# Nanobody edits against ZapA

The target is cell division protein ZapA from Acetobacteraceae.

Target sequence: MAQIMLRINGYAYTIGCRDGEERHLELMGAEVNRYVERIRASAGPSGEARMLVMASLIMADEMAELRAKLGSITADGKPDDRLDNQLNRMADRAEEIADSLERPAHLREQDA

Starting nanobody, numbered sequentially rather than by an antibody scheme: EVQLVESGGGQVETGGSLRLSCQASGSTSKINQMAWFRQRPGKEREFVATINWDDGSTTYGSSVKGRFTISRDNAKSTVYLQMNSLKPEDTAVYYCYALTEGGESWGQGTQVTVSS

The predicted pose of the binder on its target:
Amino acid sequence: MAQIMLRINGYAYTIGCRDGEERHLELMGAEVNRYVERIRASAGPSGEARMLVMASLIMADEMAELRAKLGSITADGKPDDRLDNQLNRMADRAEEIADSLERPAHLREQDA
Amino acid sequence: EVQLVESGGGQVETGGSLRLSCQASGSTSKINQMAWFRQRPGKEREFVATINWDDGSTTYGSSVKGRFTISRDNAKSTVYLQMNSLKPEDTAVYYCYALTEGGESWGQGTQVTVSS
């Protein structure tokens, strides 16, 4: 039995875990922080409990969307046309995000 | 616990500028974020700008981005809001906000009035 400390929204949480799960939980804590940062960017900062509730609701909404998309996969695990089209759109969006991240560093058109 | 005092509000013409200040006192070593919110007449309180106390990173509401600048002086536990190119729709009570380990604190607000 091991313990790790996660920092979410500036608050520290000590969480018990099985030996070997520490790195995975750290990654999951970082993912939760990404939702917190999205909320802070749009609605500003808020208290500990309110921020966690909002982050949890966004995560739950995304999970519901993913479960709906996975429900369109056939019984033998092959994606149907709707899921395949959605995966292509997600791939296109990932390329757009990567391009936007590379463009600021790549273009160097900014201030200096 | 943190107490917040705003200053710098007032009346200004469209296109003008104002600088708001907010000084925190009390347990200021526990501050995580400081921010400005505002409440326009007949509207709910809305996010204006925030600054992370540790790394100084800033985030702005879409209606003020490019016109307002939040900054800080950690030694004085003070946050500033430089408001440029003011518009009548910026007329509001502006509230200082602090997020600490112990919770949230709000100032009493300062009125900003932008005349046509």

All structures and effects on binding described here come from computation, and none is measured.

## L99->E

The L99->E candidate is predicted to perform better against the target than the starting design. In CDR3, leucine rests against target S46, whereas glutamate lies against target Y11 and hydrogen-bonds to it. Binder N32 and Q33 also gain hydrogen bonds to target N9, and N32 contacts Y11. The benefit plausibly comes from engaging this additional patch, where a carboxylate can accept a bond from the tyrosine hydroxyl. The candidate becomes the baseline.

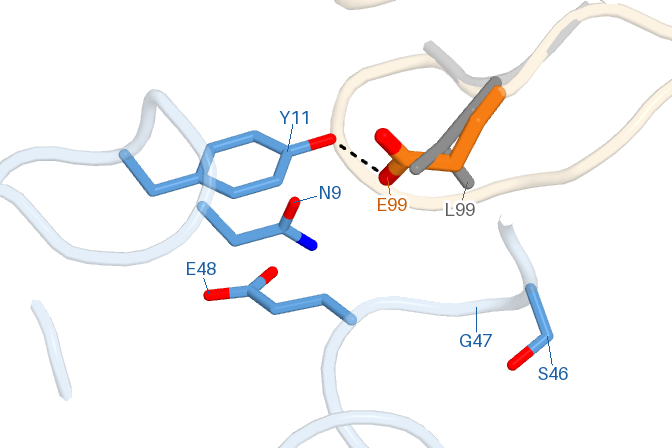
L99->E near target N9, Y11 and S46, with the old side chain gray, the new one orange and target residues blue. Throughout, dashed lines are the polar contacts of just the one model drawn; the text counts only contacts that most of the models share.

## N32->F

With N32->F, predicted binding deteriorates sharply. This CDR1 asparagine bonds to the backbone of target N9 and touches target Y11. A phenyl ring cannot make that bond, but the candidate has no reliable pose, so the cause remains uncertain. N32 stays.

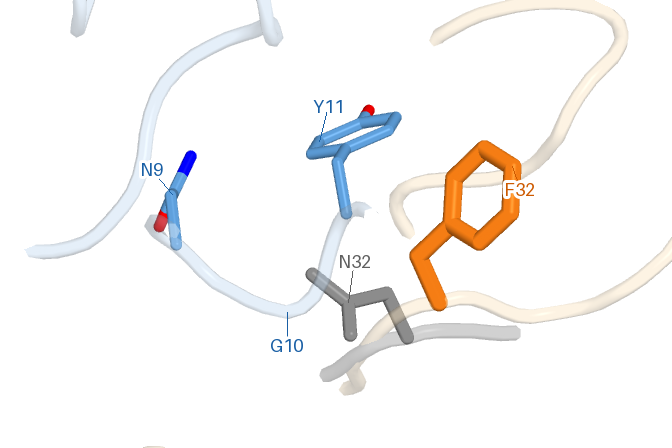
N32->F with target N9, G10 and Y11.

## E104->Y

The binder with E104->Y is a weaker predicted hit than the baseline. The CDR3 glutamate contacts target S46 and G47 and bonds to the G47 backbone, while tyrosine lies against target E109 instead. Binder Y97 and E99 pick up bonds to G47, yet the large ring apparently suits this position poorly. The edit is dropped.

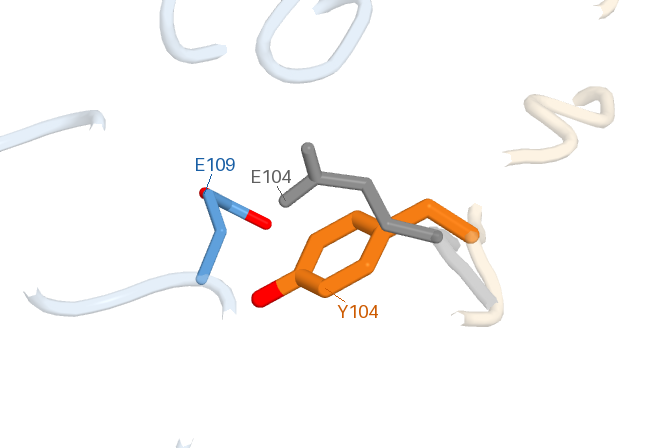
E104->Y with target E109.

## N52->L

As a result of N52->L, computed affinity increases. Asparagine in CDR2 only grazes target R40, whereas leucine sits against both R40 and target G10. Binder N32 also reaches G10. Closer contact with R40, whose side chain has a nonpolar stem, may explain the gain. The edit joins the baseline.

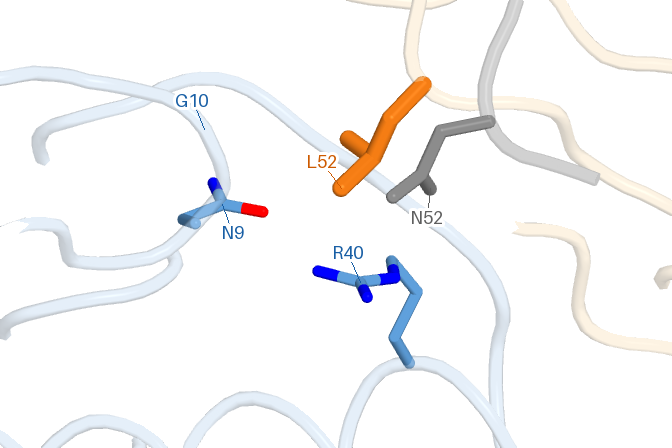
N52->L with target G10 and R40.

## N32->D and A35->L

Between the baseline and the candidate with N32->D and A35->L, the baseline is by far the better predicted binder. In CDR1, N32 bonds to the target N9 backbone and A35 touches target P45. Aspartate lacks the amide hydrogen-bond donor, and leucine could crowd the proline. No dependable pose emerges and the effects cannot be separated, so both edits are discarded.

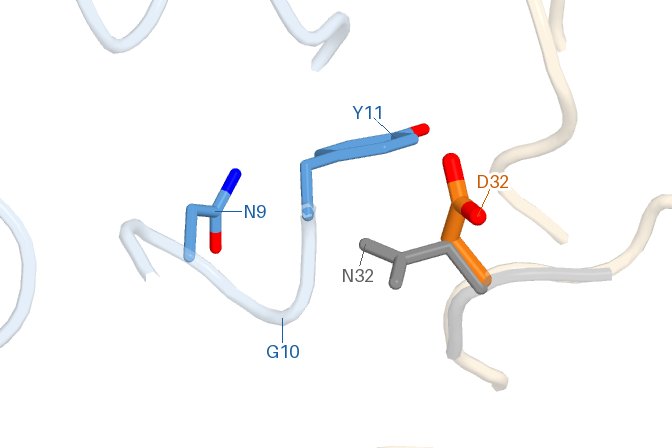
N32->D with target N9, G10 and Y11.

## Y97->E

The Y97->E candidate performs far worse than the baseline in the prediction. The CDR3 tyrosine lies against target P45, which glutamate hardly reaches. Binder E99 also leaves target Y11 for P45 and G47. Aromatic rings pair well with proline, and a short, charged chain is probably a poor substitute. Y97 is retained.

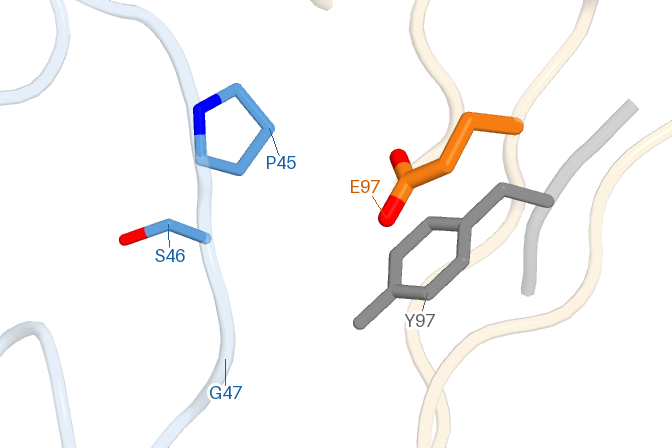
Y97->E with target P45, S46 and G47.

## Y97->R

For Y97->R, modelled binding weakens. Arginine keeps the contact with target P45, and binder T59 gains a bond to target R40. However, binder N32 trades its bond to the target N9 backbone for one to G10, and binder T100 loses its backbone bond to target Y11. Merely reaching the proline seems insufficient, and the edit is set aside.

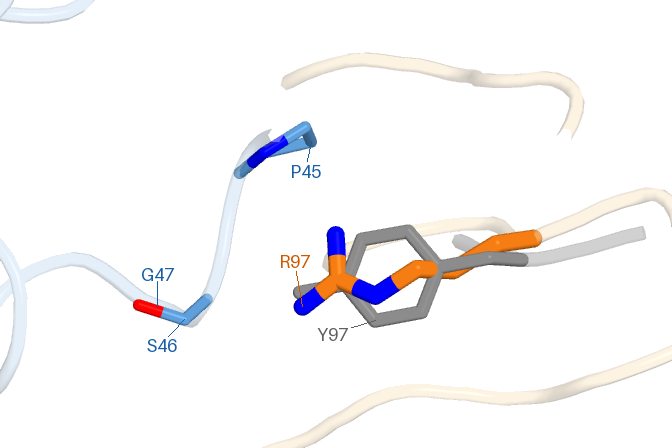
Y97->R with target P45, S46 and G47.

## E101->R

The binder with E101->R is a predicted hit comparable to the baseline. The CDR3 glutamate only brushes target Y11. Arginine rests against Y11, bonds to it through the backbone and forms a salt bridge with target E48. These additions bring no clear gain, which the contacts do not explain. E101 stays.

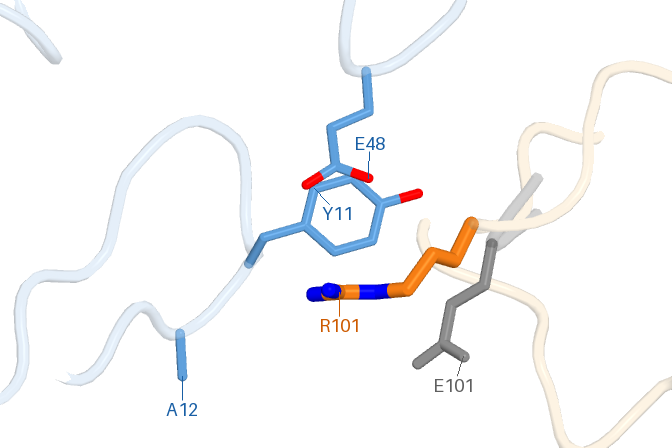
E101->R with target Y11 and E48.

## L52->S

After L52->S, predicted affinity holds. Serine replaces leucine's packing against target G10 and R40 with a hydrogen bond to R40. Polar and nonpolar contacts with this arginine appear interchangeable, so hydrophobicity is probably not essential here. The baseline keeps L52.

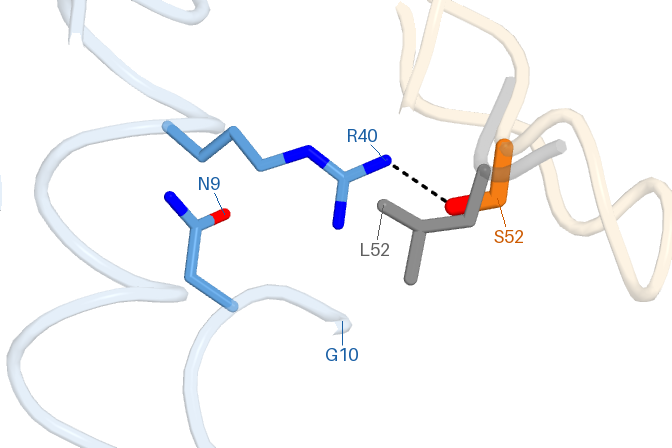
L52->S with target G10 and R40.

## N32->Q

Of the baseline and the N32->Q candidate, the baseline is expected to bind better. Glutamine still touches target Y11 but loses the bond to the target N9 backbone and the contact with G10. The longer chain may misplace the amide, and new bonds from binder Y97 and E99 to target G47 evidently do not compensate. The edit is not kept.

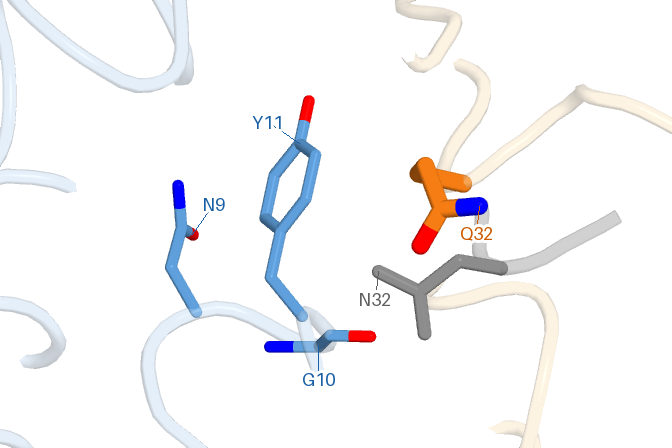
N32->Q with target N9, G10 and Y11.

## N32->S and Y97->H

Together, N32->S and Y97->H give a candidate predicted to perform much worse than the baseline. Serine touches target Y11 without reaching N9 or G10, while histidine stays against target P45 with a smaller ring. Binder E99 no longer packs against Y11, and binder F47 loses contact with target A41. Either edit could be responsible, and neither is carried forward.

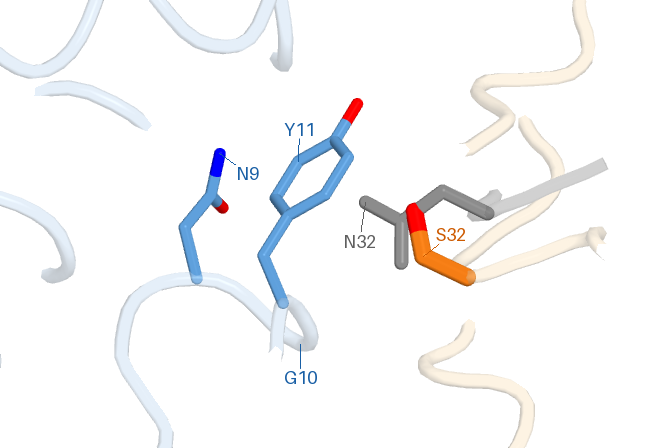
N32->S with target N9, G10 and Y11.

## E104->S

With E104->S, predicted binding persists essentially unchanged. Serine makes no lasting contact with the target, but binder E99 takes up a bond to the target G47 backbone. The contacts of E104 thus seem dispensable, suggesting that tyrosine's earlier cost comes from its bulk or placement. The baseline is unchanged.

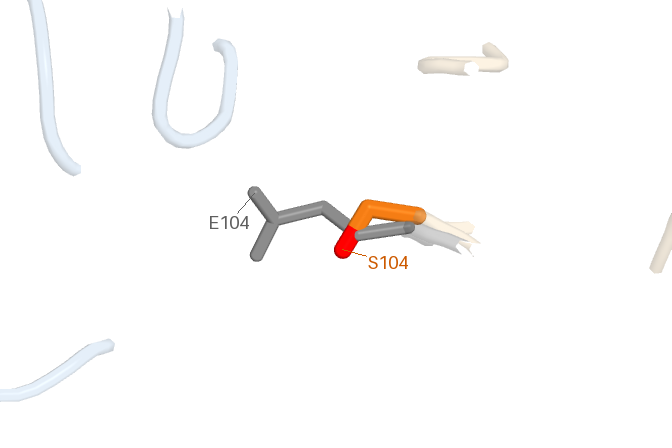
E104->S, with no target residue near enough to be drawn.

## Q33->F and E101->V

The binder with Q33->F and E101->V is a far weaker predicted hit than the baseline. In CDR1, Q33 bonds to target N9 and touches target P45, while E101 has little contact with target Y11. Losing the glutamine amide is a plausible cause, but the pose is unreliable and neither edit is tested alone. Both are dropped.

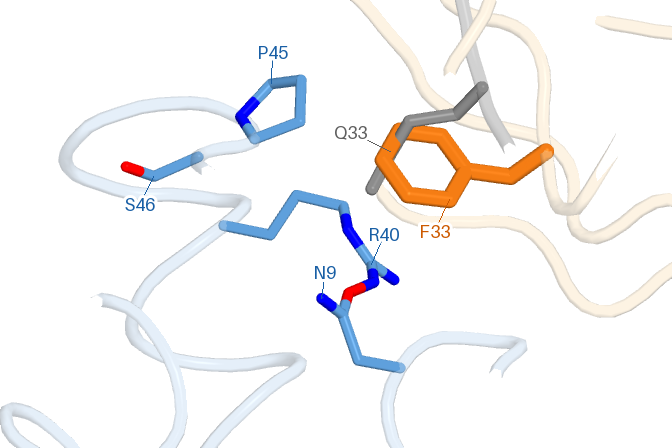
Q33->F with target N9, R40 and P45.

## L52->R

Following L52->R, computed affinity stays about level. Arginine gives up leucine's contact with target G10, bonds to target N9 and forms a salt bridge with target E37. It still lies against target R40, where repulsion between like charges may offset those gains. L52 remains.

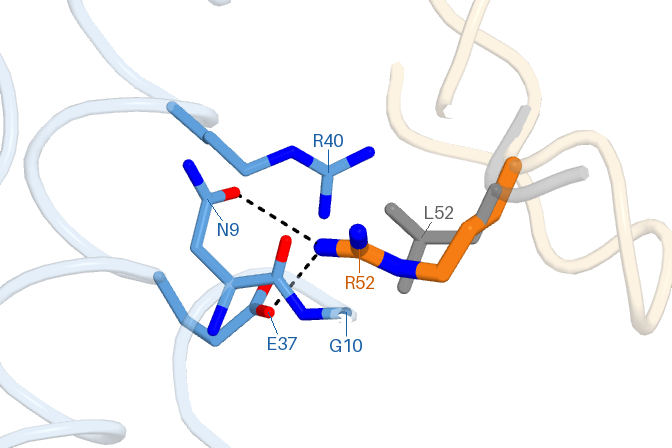
L52->R with target N9, E37 and R40.

## Y97->Q

Between the baseline and the Y97->Q candidate, the better predicted binder is the baseline. Glutamine bonds to the backbone of target P45 instead of packing against the residue, and binder E101 gains a backbone bond to target Y11. These polar links apparently cannot replace the ring's broad surface. Y97 stays.

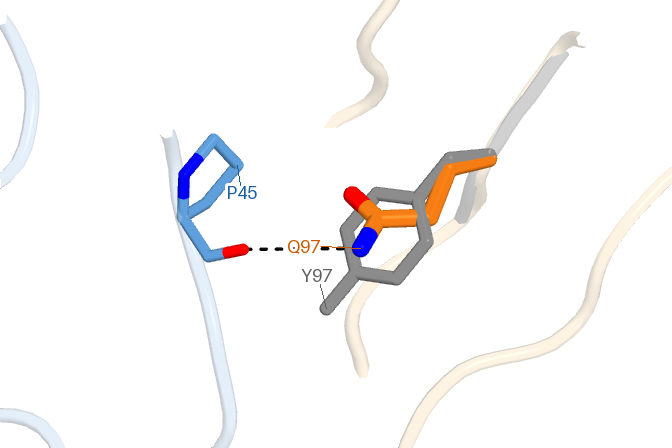
Y97->Q with target P45.

## N32->F and T50->V

The candidate with N32->F and T50->V is predicted to outperform the baseline. Phenylalanine contacts target Y11 and gives up N9 and G10. In CDR2, valine keeps threonine's contacts with target R40 and P45 while replacing a hydroxyl with a methyl, which may suit these nonpolar surfaces. Binder Q33 bonds to the target N9 backbone, and binder Y97 and E99 bond to that of target G47.

Similar bonds appear in weaker candidates, so they do not explain the result alone. N32->F by itself fares badly on the earlier baseline lacking L52, and T50->V is never isolated, so neither edit can take the credit. Both enter the baseline.

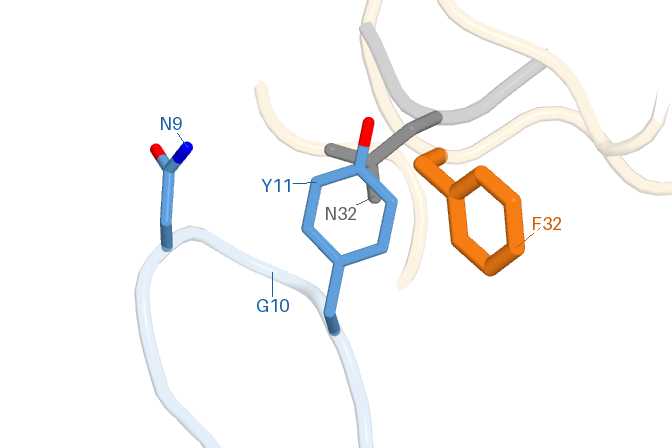
N32->F with target N9, G10 and Y11.

## F32->W and E104->M

With F32->W and E104->M, predicted binding falls steeply. Tryptophan still touches target Y11, and methionine touches target G47 without glutamate's backbone bond. Since serine at binder position 104 also lacks that bond at no clear cost, these small contact changes do not account for the drop. Both edits are discarded.

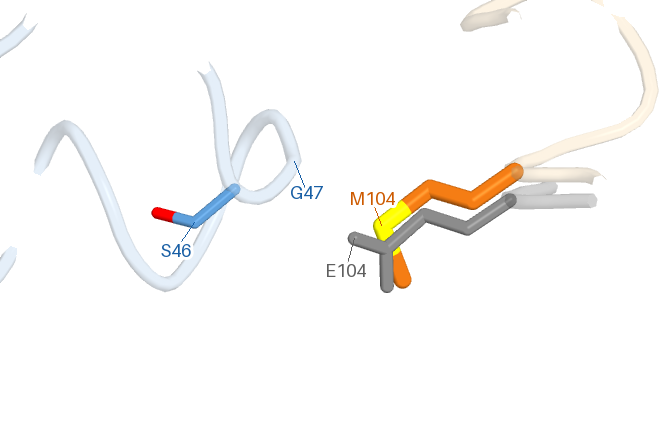
E104->M with target S46 and G47.

## Y97->W

The binder with Y97->W is a much weaker predicted hit than the baseline. Tyrosine here both covers target P45 and bonds to the target G47 backbone. Tryptophan is larger and lacks the hydroxyl, so it may not fit, although no trustworthy pose is available to show this. Y97 is retained.

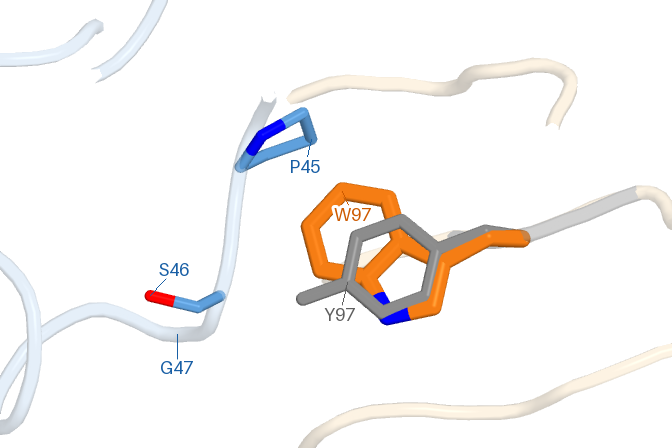
Y97->W with target P45, S46 and G47.

## The resulting design and what ZapA favors

The best design carries L99->E, N52->L, N32->F and T50->V. It is predicted to bind far better than the starting nanobody, with a confidently modelled interface.

Final sequence: EVQLVESGGGQVETGGSLRLSCQASGSTSKIFQMAWFRQRPGKEREFVAVILWDDGSTTYGSSVKGRFTISRDNAKSTVYLQMNSLKPEDTAVYYCYAETEGGESWGQGTQVTVSS

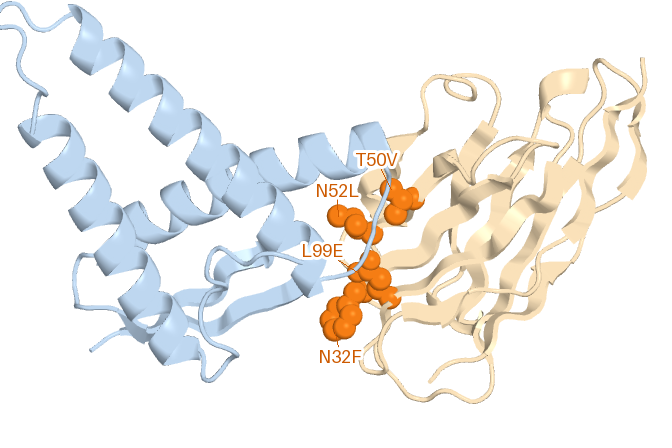
The final complex, with the target pale blue, the binder pale orange and the side chains that differ from the start as orange spheres.

The predictions favor a largely nonpolar cradle around target P45, formed by binder A35, V50, Y97 and framework residues F37 and F47. Tyrosine is preferred at binder position 97, where every replacement tried alone lowers predicted binding, whether charged, polar or a larger aromatic.

On the neighboring target patch, the predictions favor glutamate at binder position 99, bonding to target Y11 and the G47 backbone. Binder Q33 bonds to target N9, and binder D54 pairs with target R7, though neither is tested individually. Binder position 32 depends on context: asparagine is preferred to the alternatives tried, except for phenylalanine alongside V50 and L52. At binder position 52, leucine, serine and arginine all engage target R40 and serve about equally.

The computed results argue against replacing Y97, placing tyrosine at binder position 104, or putting glutamine, or phenylalanine on its own, at position 32. Added salt bridges from binder positions 52 and 101 bring no clear predicted benefit.